# Nanobody mutants against a Streptococcus ABC transporter

The target was an ABC transporter from Streptococcus, possibly a single domain of it.

Target sequence: MMNSSMKEIFLEEIDHLLSIIDKYNIKNIGPQVDELHILKEYVNTNKEMSLRDKLTIYQALFPPHGGLSDIYYWNNDIEIRKQTNETIAELTMIIANYLLER

Starting nanobody, numbered sequentially along the chain: QVQLVESGGGLVQAGGSLRLSCAASGFTGKIIKMAWFRRAPGKEREFVAAIIVKDGYTFYTDSVKGRFTISRDHAKNTVSLQMNSLRPEDTAVYYCAAQVLDRVTRKVSWYWGQGTRVTVSA

All structures and outcomes below are computational predictions, and none was tested experimentally.

## Trp110Leu

Once Trp110Leu was in the sequence, predicted affinity was far lower than that of the starting design, which remained the incumbent (the best design so far). Trp110, in the binder's CDR3 loop, had rested against target Met6 and Ile9, whereas the mutant could not be placed reliably on the target. Leucine is also hydrophobic, but was probably too small to cover this patch as the indole ring had.

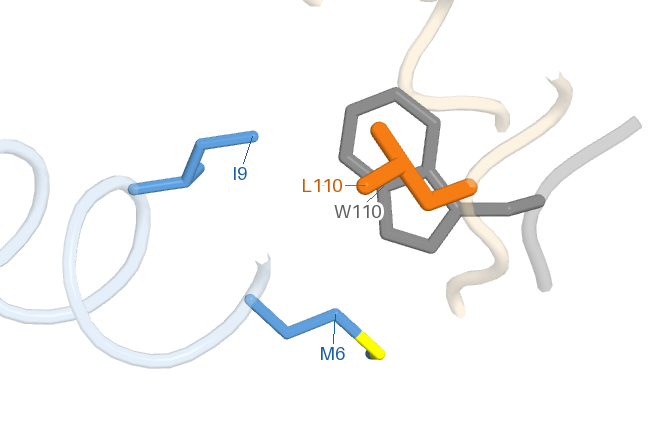
Trp110Leu is shown with the old side chain in gray, the new one in orange, and target Met6 and Ile9 in blue. Throughout, dashed lines are the polar contacts of just the one model drawn; the text counts only contacts that most of the models share.

## Arg106Lys

Against the target, the Arg106Lys form was predicted to perform better than the incumbent. Arginine at this CDR3 position had only grazed target Met93 and Asn97. Lysine packed against Met93 and formed a backbone hydrogen bond to Asn97, while binder Val108 gained both packing and a backbone hydrogen bond with Asn97. The slimmer side chain may have let the loop settle closer in this background. The mutation was carried forward.

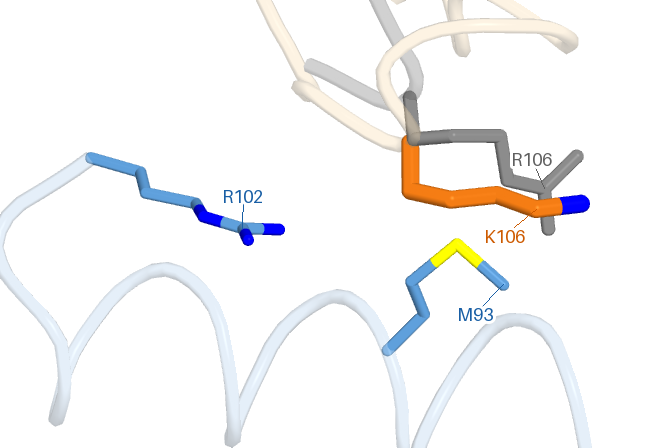
Arg106Lys is shown with target Met93 and Arg102.

## Tyr57Arg

Tyr57Arg, compared with the incumbent, was predicted to enhance affinity. The CDR2 tyrosine had lain against target His16. Arginine kept that contact, hydrogen-bonded to the histidine and formed a salt bridge with target Glu12, suggesting that a long cation suited this acidic site.

Elsewhere, binder Glu44, Lys54 and Val108 gained contacts with target Ser4, Glu90 and Ile94, respectively, while binder Ile32 eased away from target Glu90 and binder Phe47 from target Ser5. This mutant became the incumbent.

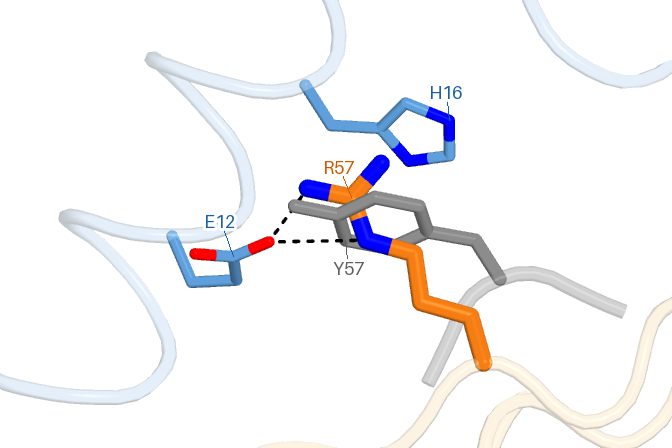
Tyr57Arg is shown with target Glu12 and His16.

## Lys106Arg

The Lys106Arg mutant probably bound far less strongly than the incumbent. Lysine had supplied packing against target Met93 and a backbone hydrogen bond to target Asn97, and restoring arginine left the complex without a dependable geometry. This agreed with the earlier preference for lysine, which was kept.

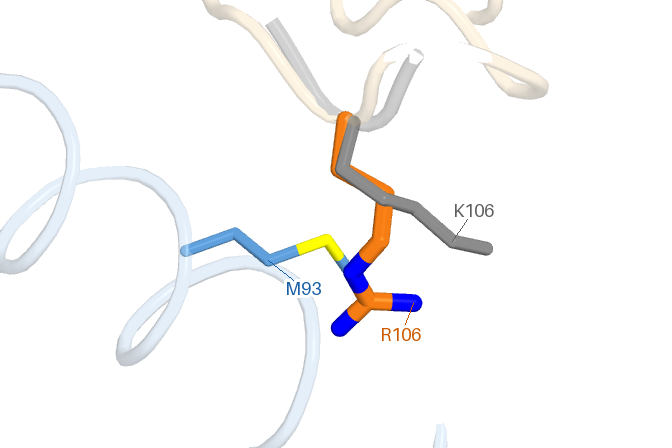
Lys106Arg is overlaid on the earlier design's pose, with target Met93.

## Gln99Arg

When Gln99Arg was introduced into the incumbent, modelled binding was weakened. Gln99 in CDR3 had hydrogen-bonded to target Glu13 and touched target Ile94. Arginine packed and formed a salt bridge with Glu13 but lost Ile94, and binder Lys33 gained a salt bridge to target Glu12. The added charge pairing may not have repaid the lost packing or the cost of placing another cation near Lys33. Glutamine was retained.

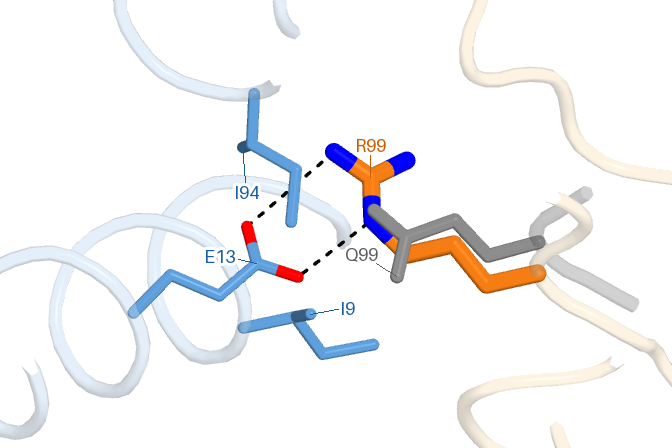
Gln99Arg is shown with target Ile9, Glu13 and Ile94.

## Lys107Ala

Lys107Ala left the nanobody a much weaker binder in the prediction. This CDR3 lysine had only brushed target Asn97 and Arg102, yet the alanine mutant had no well-defined binding mode. Such marginal contacts did not explain the loss, although loop shape or attraction to the acidic target may have contributed. Lys107 stayed.

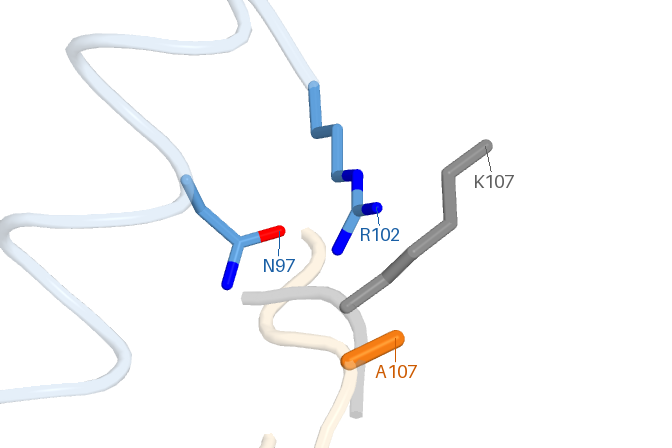
Lys107Ala is shown with target Asn97 and Arg102.

## Lys106Trp

With Lys106Trp in the sequence, expected affinity was much lower than the incumbent's. Lysine's contacts with target Met93 and Asn97 gave way to an uncertain placement of the whole nanobody. A rigid, uncharged ring was possibly a poor substitute for a flexible cation at this point in CDR3, and the mutation was dropped.

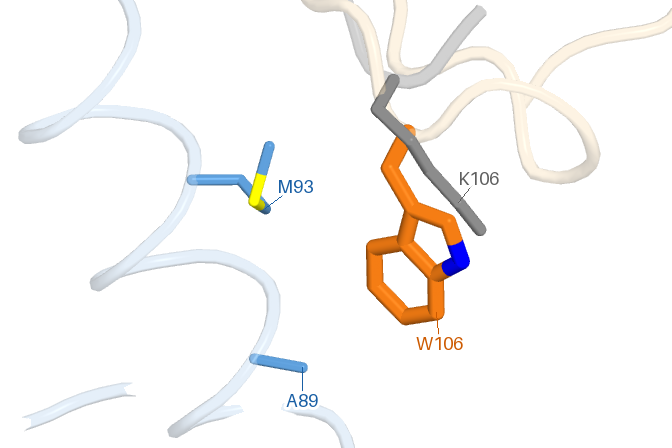
Lys106Trp is shown with target Ala89 and Met93.

## Val108Ile

The Val108Ile form was computed to perform far worse against the target than the incumbent. Val108 in CDR3 had nestled against target Ile94 and Asn97, with a backbone hydrogen bond to the latter. Isoleucine adds just one methylene group, yet no reliable complex emerged, which suggested a site with little spare room. Valine was kept.

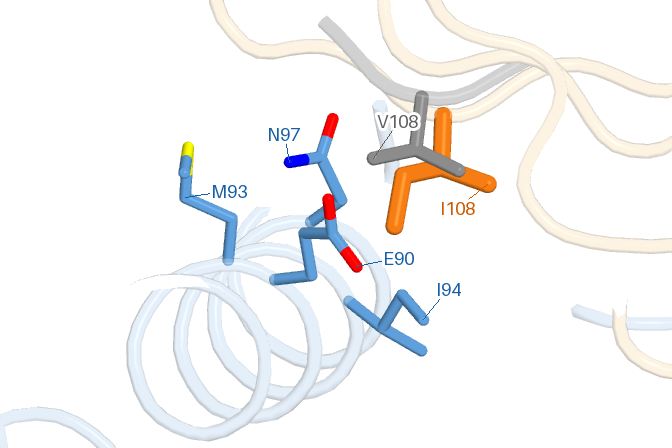
Val108Ile is overlaid on the earlier design's pose, with target Glu90, Met93, Ile94 and Asn97.

## Ile32Asn

Relative to the incumbent, Ile32Asn was predicted to raise affinity. Both residues at this CDR1 position only skimmed target Glu90 and Ile94, so the benefit was probably indirect. Binder Lys33 gained a salt bridge to target Glu12, binder Lys54 a hydrogen bond to target Thr87, and binder Leu101 packing against target Glu90. The hydrogen bond from binder Glu44 to target Ser4 was lost. Asn32 joined Arg57 and Lys106 in the incumbent.

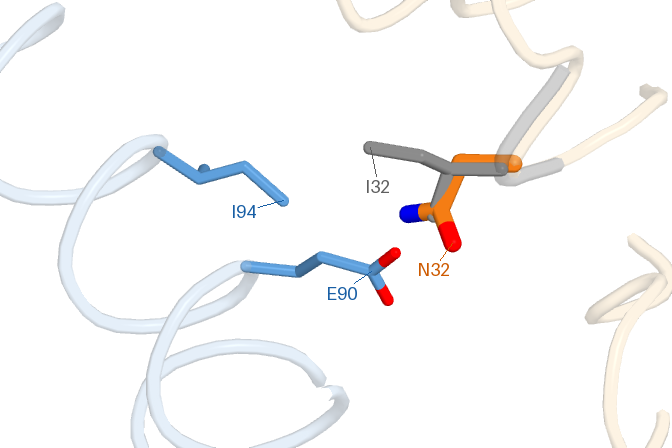
Ile32Asn is shown with target Glu90 and Ile94.

## Arg57Tyr

The Arg57Tyr mutant was expected to bind less strongly than the incumbent. The restored CDR2 tyrosine made no persistent target contact, giving up arginine's salt bridge to Glu12 and its hydrogen bond and packing with His16. Binder Lys33 also lost its bridge to target Glu12, and binder Val108 its backbone bond to target Asn97. New contacts from binder Glu44 to target Ser4 and binder Lys54 to target Gln83 apparently did not compensate, and Arg57 remained.

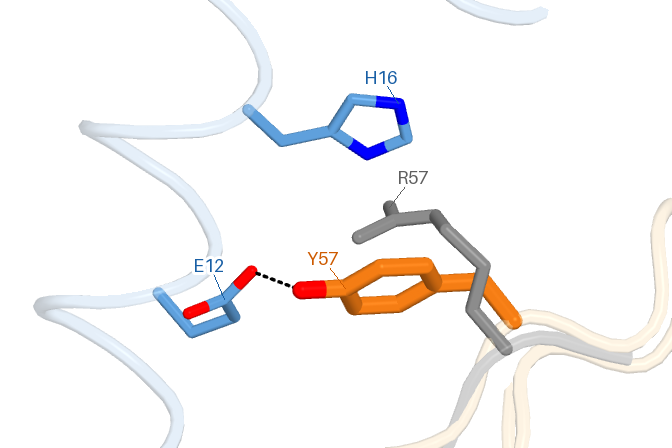
Arg57Tyr is shown with target Glu12 and His16.

## Lys33Ser

When Lys33Ser was introduced into the incumbent, predicted binding was greatly weakened. The CDR1 lysine had lain along target Ile9 and Glu13 and paired its charge with Glu12 and Glu13. Serine, short and neutral, scarcely reached Ile9 and Glu13, and the missing salt bridges were the likely cause. Binder Ala50 picked up contact with Ile9, while binder Lys54 lost its hydrogen bond to target Thr87. The mutation was discarded.

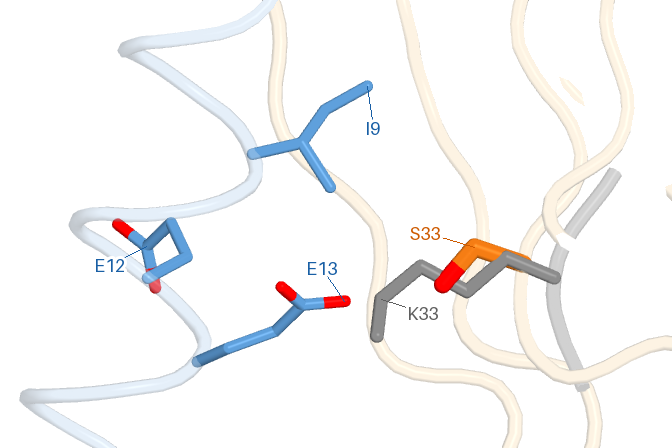
Lys33Ser is shown with target Ile9, Glu12 and Glu13.

## Val100Thr

Val100Thr left the nanobody, as modelled, about as good a binder as the incumbent. Neither residue at this CDR3 position engaged the target consistently, which probably explained why a polar side chain of similar shape was tolerated. The incumbent kept Val100.

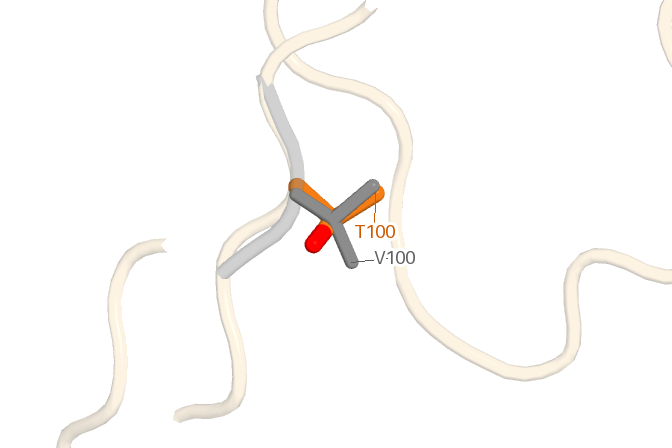
Val100Thr is shown with no target residue close enough to draw.

## Phe59Gly

Once Phe59Gly was in place, computed affinity fell far below the incumbent's. The CDR2 ring had covered target Ile9 and Glu12, whereas glycine made only a glancing contact with target Pro64. Binder Lys33 and Arg57 both lost their salt bridges to Glu12, and Arg57 lost its hydrogen bond to target His16. Phenylalanine thus appeared to support the surrounding polar network as well as to pack, and it was retained.

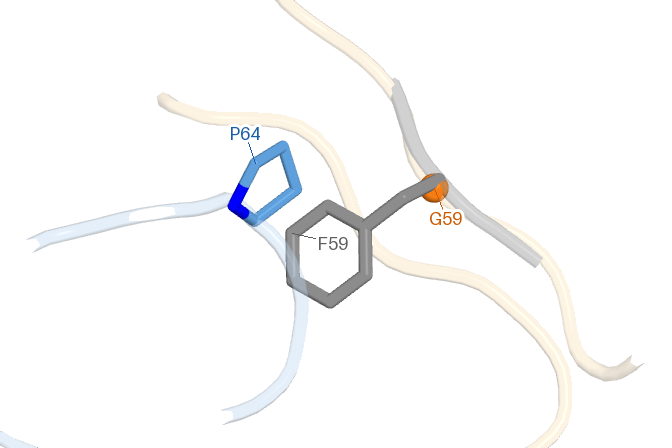
Phe59Gly is shown with target Pro64, with the old binder overlaid on the new pose.

## Val108Lys

Against the target, the Val108Lys form was predicted to perform much worse than the incumbent. The CDR3 valine had fitted against target Met93, Ile94 and Asn97, and the mutant found no convincing position. A long, charged side chain was probably hard to bury on this compact, largely nonpolar patch. The incumbent was unchanged.

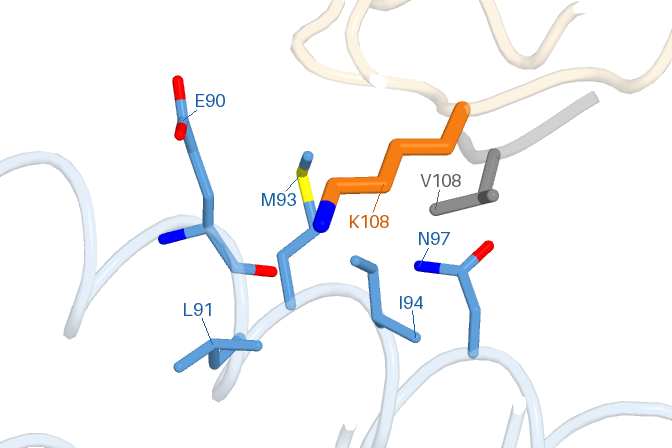
Val108Lys is overlaid on the earlier design's pose, with target Glu90, Leu91, Met93, Ile94 and Asn97.

## Val108Phe

Val108Phe, compared with the incumbent, was predicted to reduce affinity sharply. Phenylalanine kept the hydrophobic character facing target Met93 and Ile94, but the arrangement of the complex again became uncertain. All three replacements tried here were larger than valine, making crowding the simplest shared explanation. Val108 stayed.

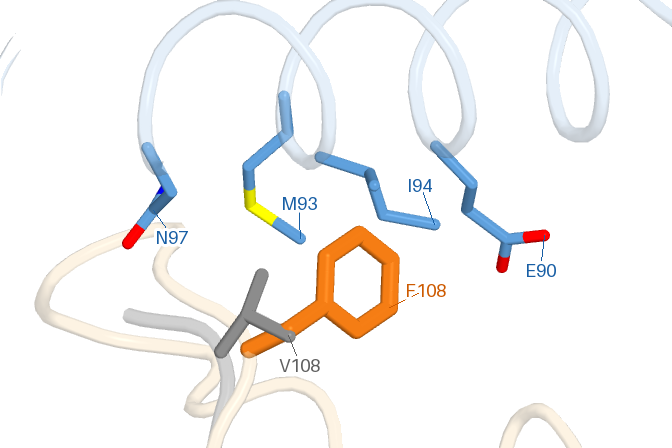
Val108Phe is overlaid on the earlier design's pose, with target Glu90, Met93, Ile94 and Asn97.

## Lys106Arg in the Asn32 background

The Lys106Arg mutant probably bound about as strongly as the incumbent. Arginine now reproduced lysine's packing against target Met93 and its backbone hydrogen bond to target Asn97, and binder Arg103 gained a salt bridge to target Glu86. This mutant differed from the earlier Lys106Arg mutant only by Ile32Asn, suggesting that the CDR1 change had made the interface more tolerant. Lys106 was retained.

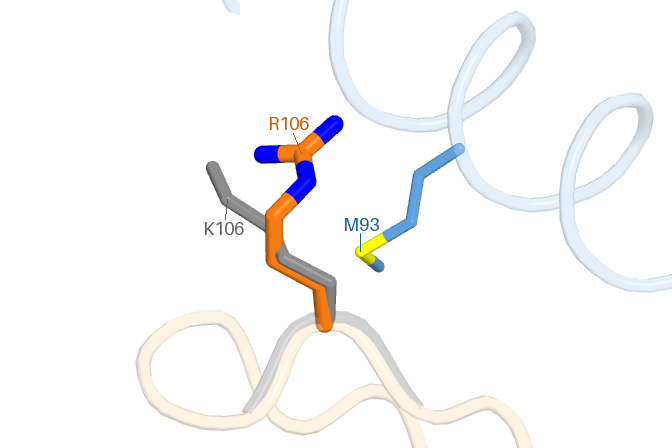
Lys106Arg is shown with target Met93.

## Ile32Asn/Tyr57Arg/Arg106Lys

The best design overall carried Ile32Asn/Tyr57Arg/Arg106Lys. It was predicted to bind far better than the starting nanobody, and its interface was modelled with confidence.

Final sequence: QVQLVESGGGLVQAGGSLRLSCAASGFTGKINKMAWFRRAPGKEREFVAAIIVKDGRTFYTDSVKGRFTISRDHAKNTVSLQMNSLRPEDTAVYYCAAQVLDRVTKKVSWYWGQGTRVTVSA

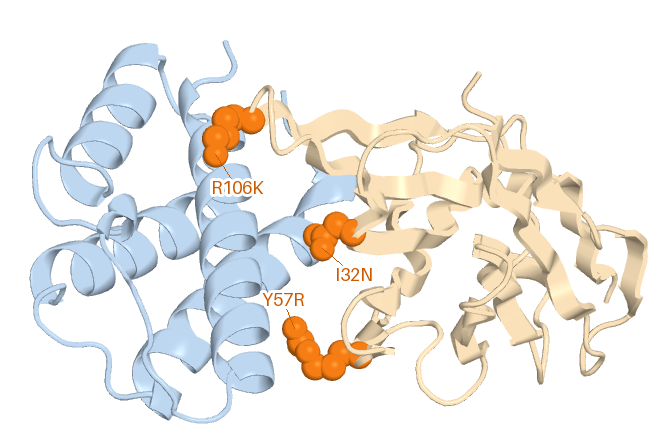
The whole final complex is shown with the target in pale blue, the binder in pale orange, and the side chains changed by Ile32Asn/Tyr57Arg/Arg106Lys as orange spheres.

The predictions favored aromatic cover over the helical surface around target Met6 and Ile9, supplied by binder Phe59 and Trp110 with framework Phe37, Phe47 and Trp112. They favored long cations opposite the acidic patches: binder Lys33 at target Glu12 and Glu13, binder Arg57 at target Glu12 and His16, and binder Lys30 and Lys54, which were not varied, at target Glu86 and Glu90. Along target Met93, Ile94 and Asn97, they favored a closely fitted CDR3, with packing from Leu101, Lys106 and Val108 and backbone hydrogen bonds from the latter two. Binder Asn32 and Lys107 were preferred despite little direct contact.

The binder changes to avoid, on these predictions, were shrinking Lys33, Phe59, Lys107 or Trp110, enlarging Val108, returning position 57 to tyrosine, and placing tryptophan at 106, where arginine matched lysine only alongside Asn32. Positive charge was not favored everywhere: neutral Gln99 was preferred to arginine even though arginine added a salt bridge.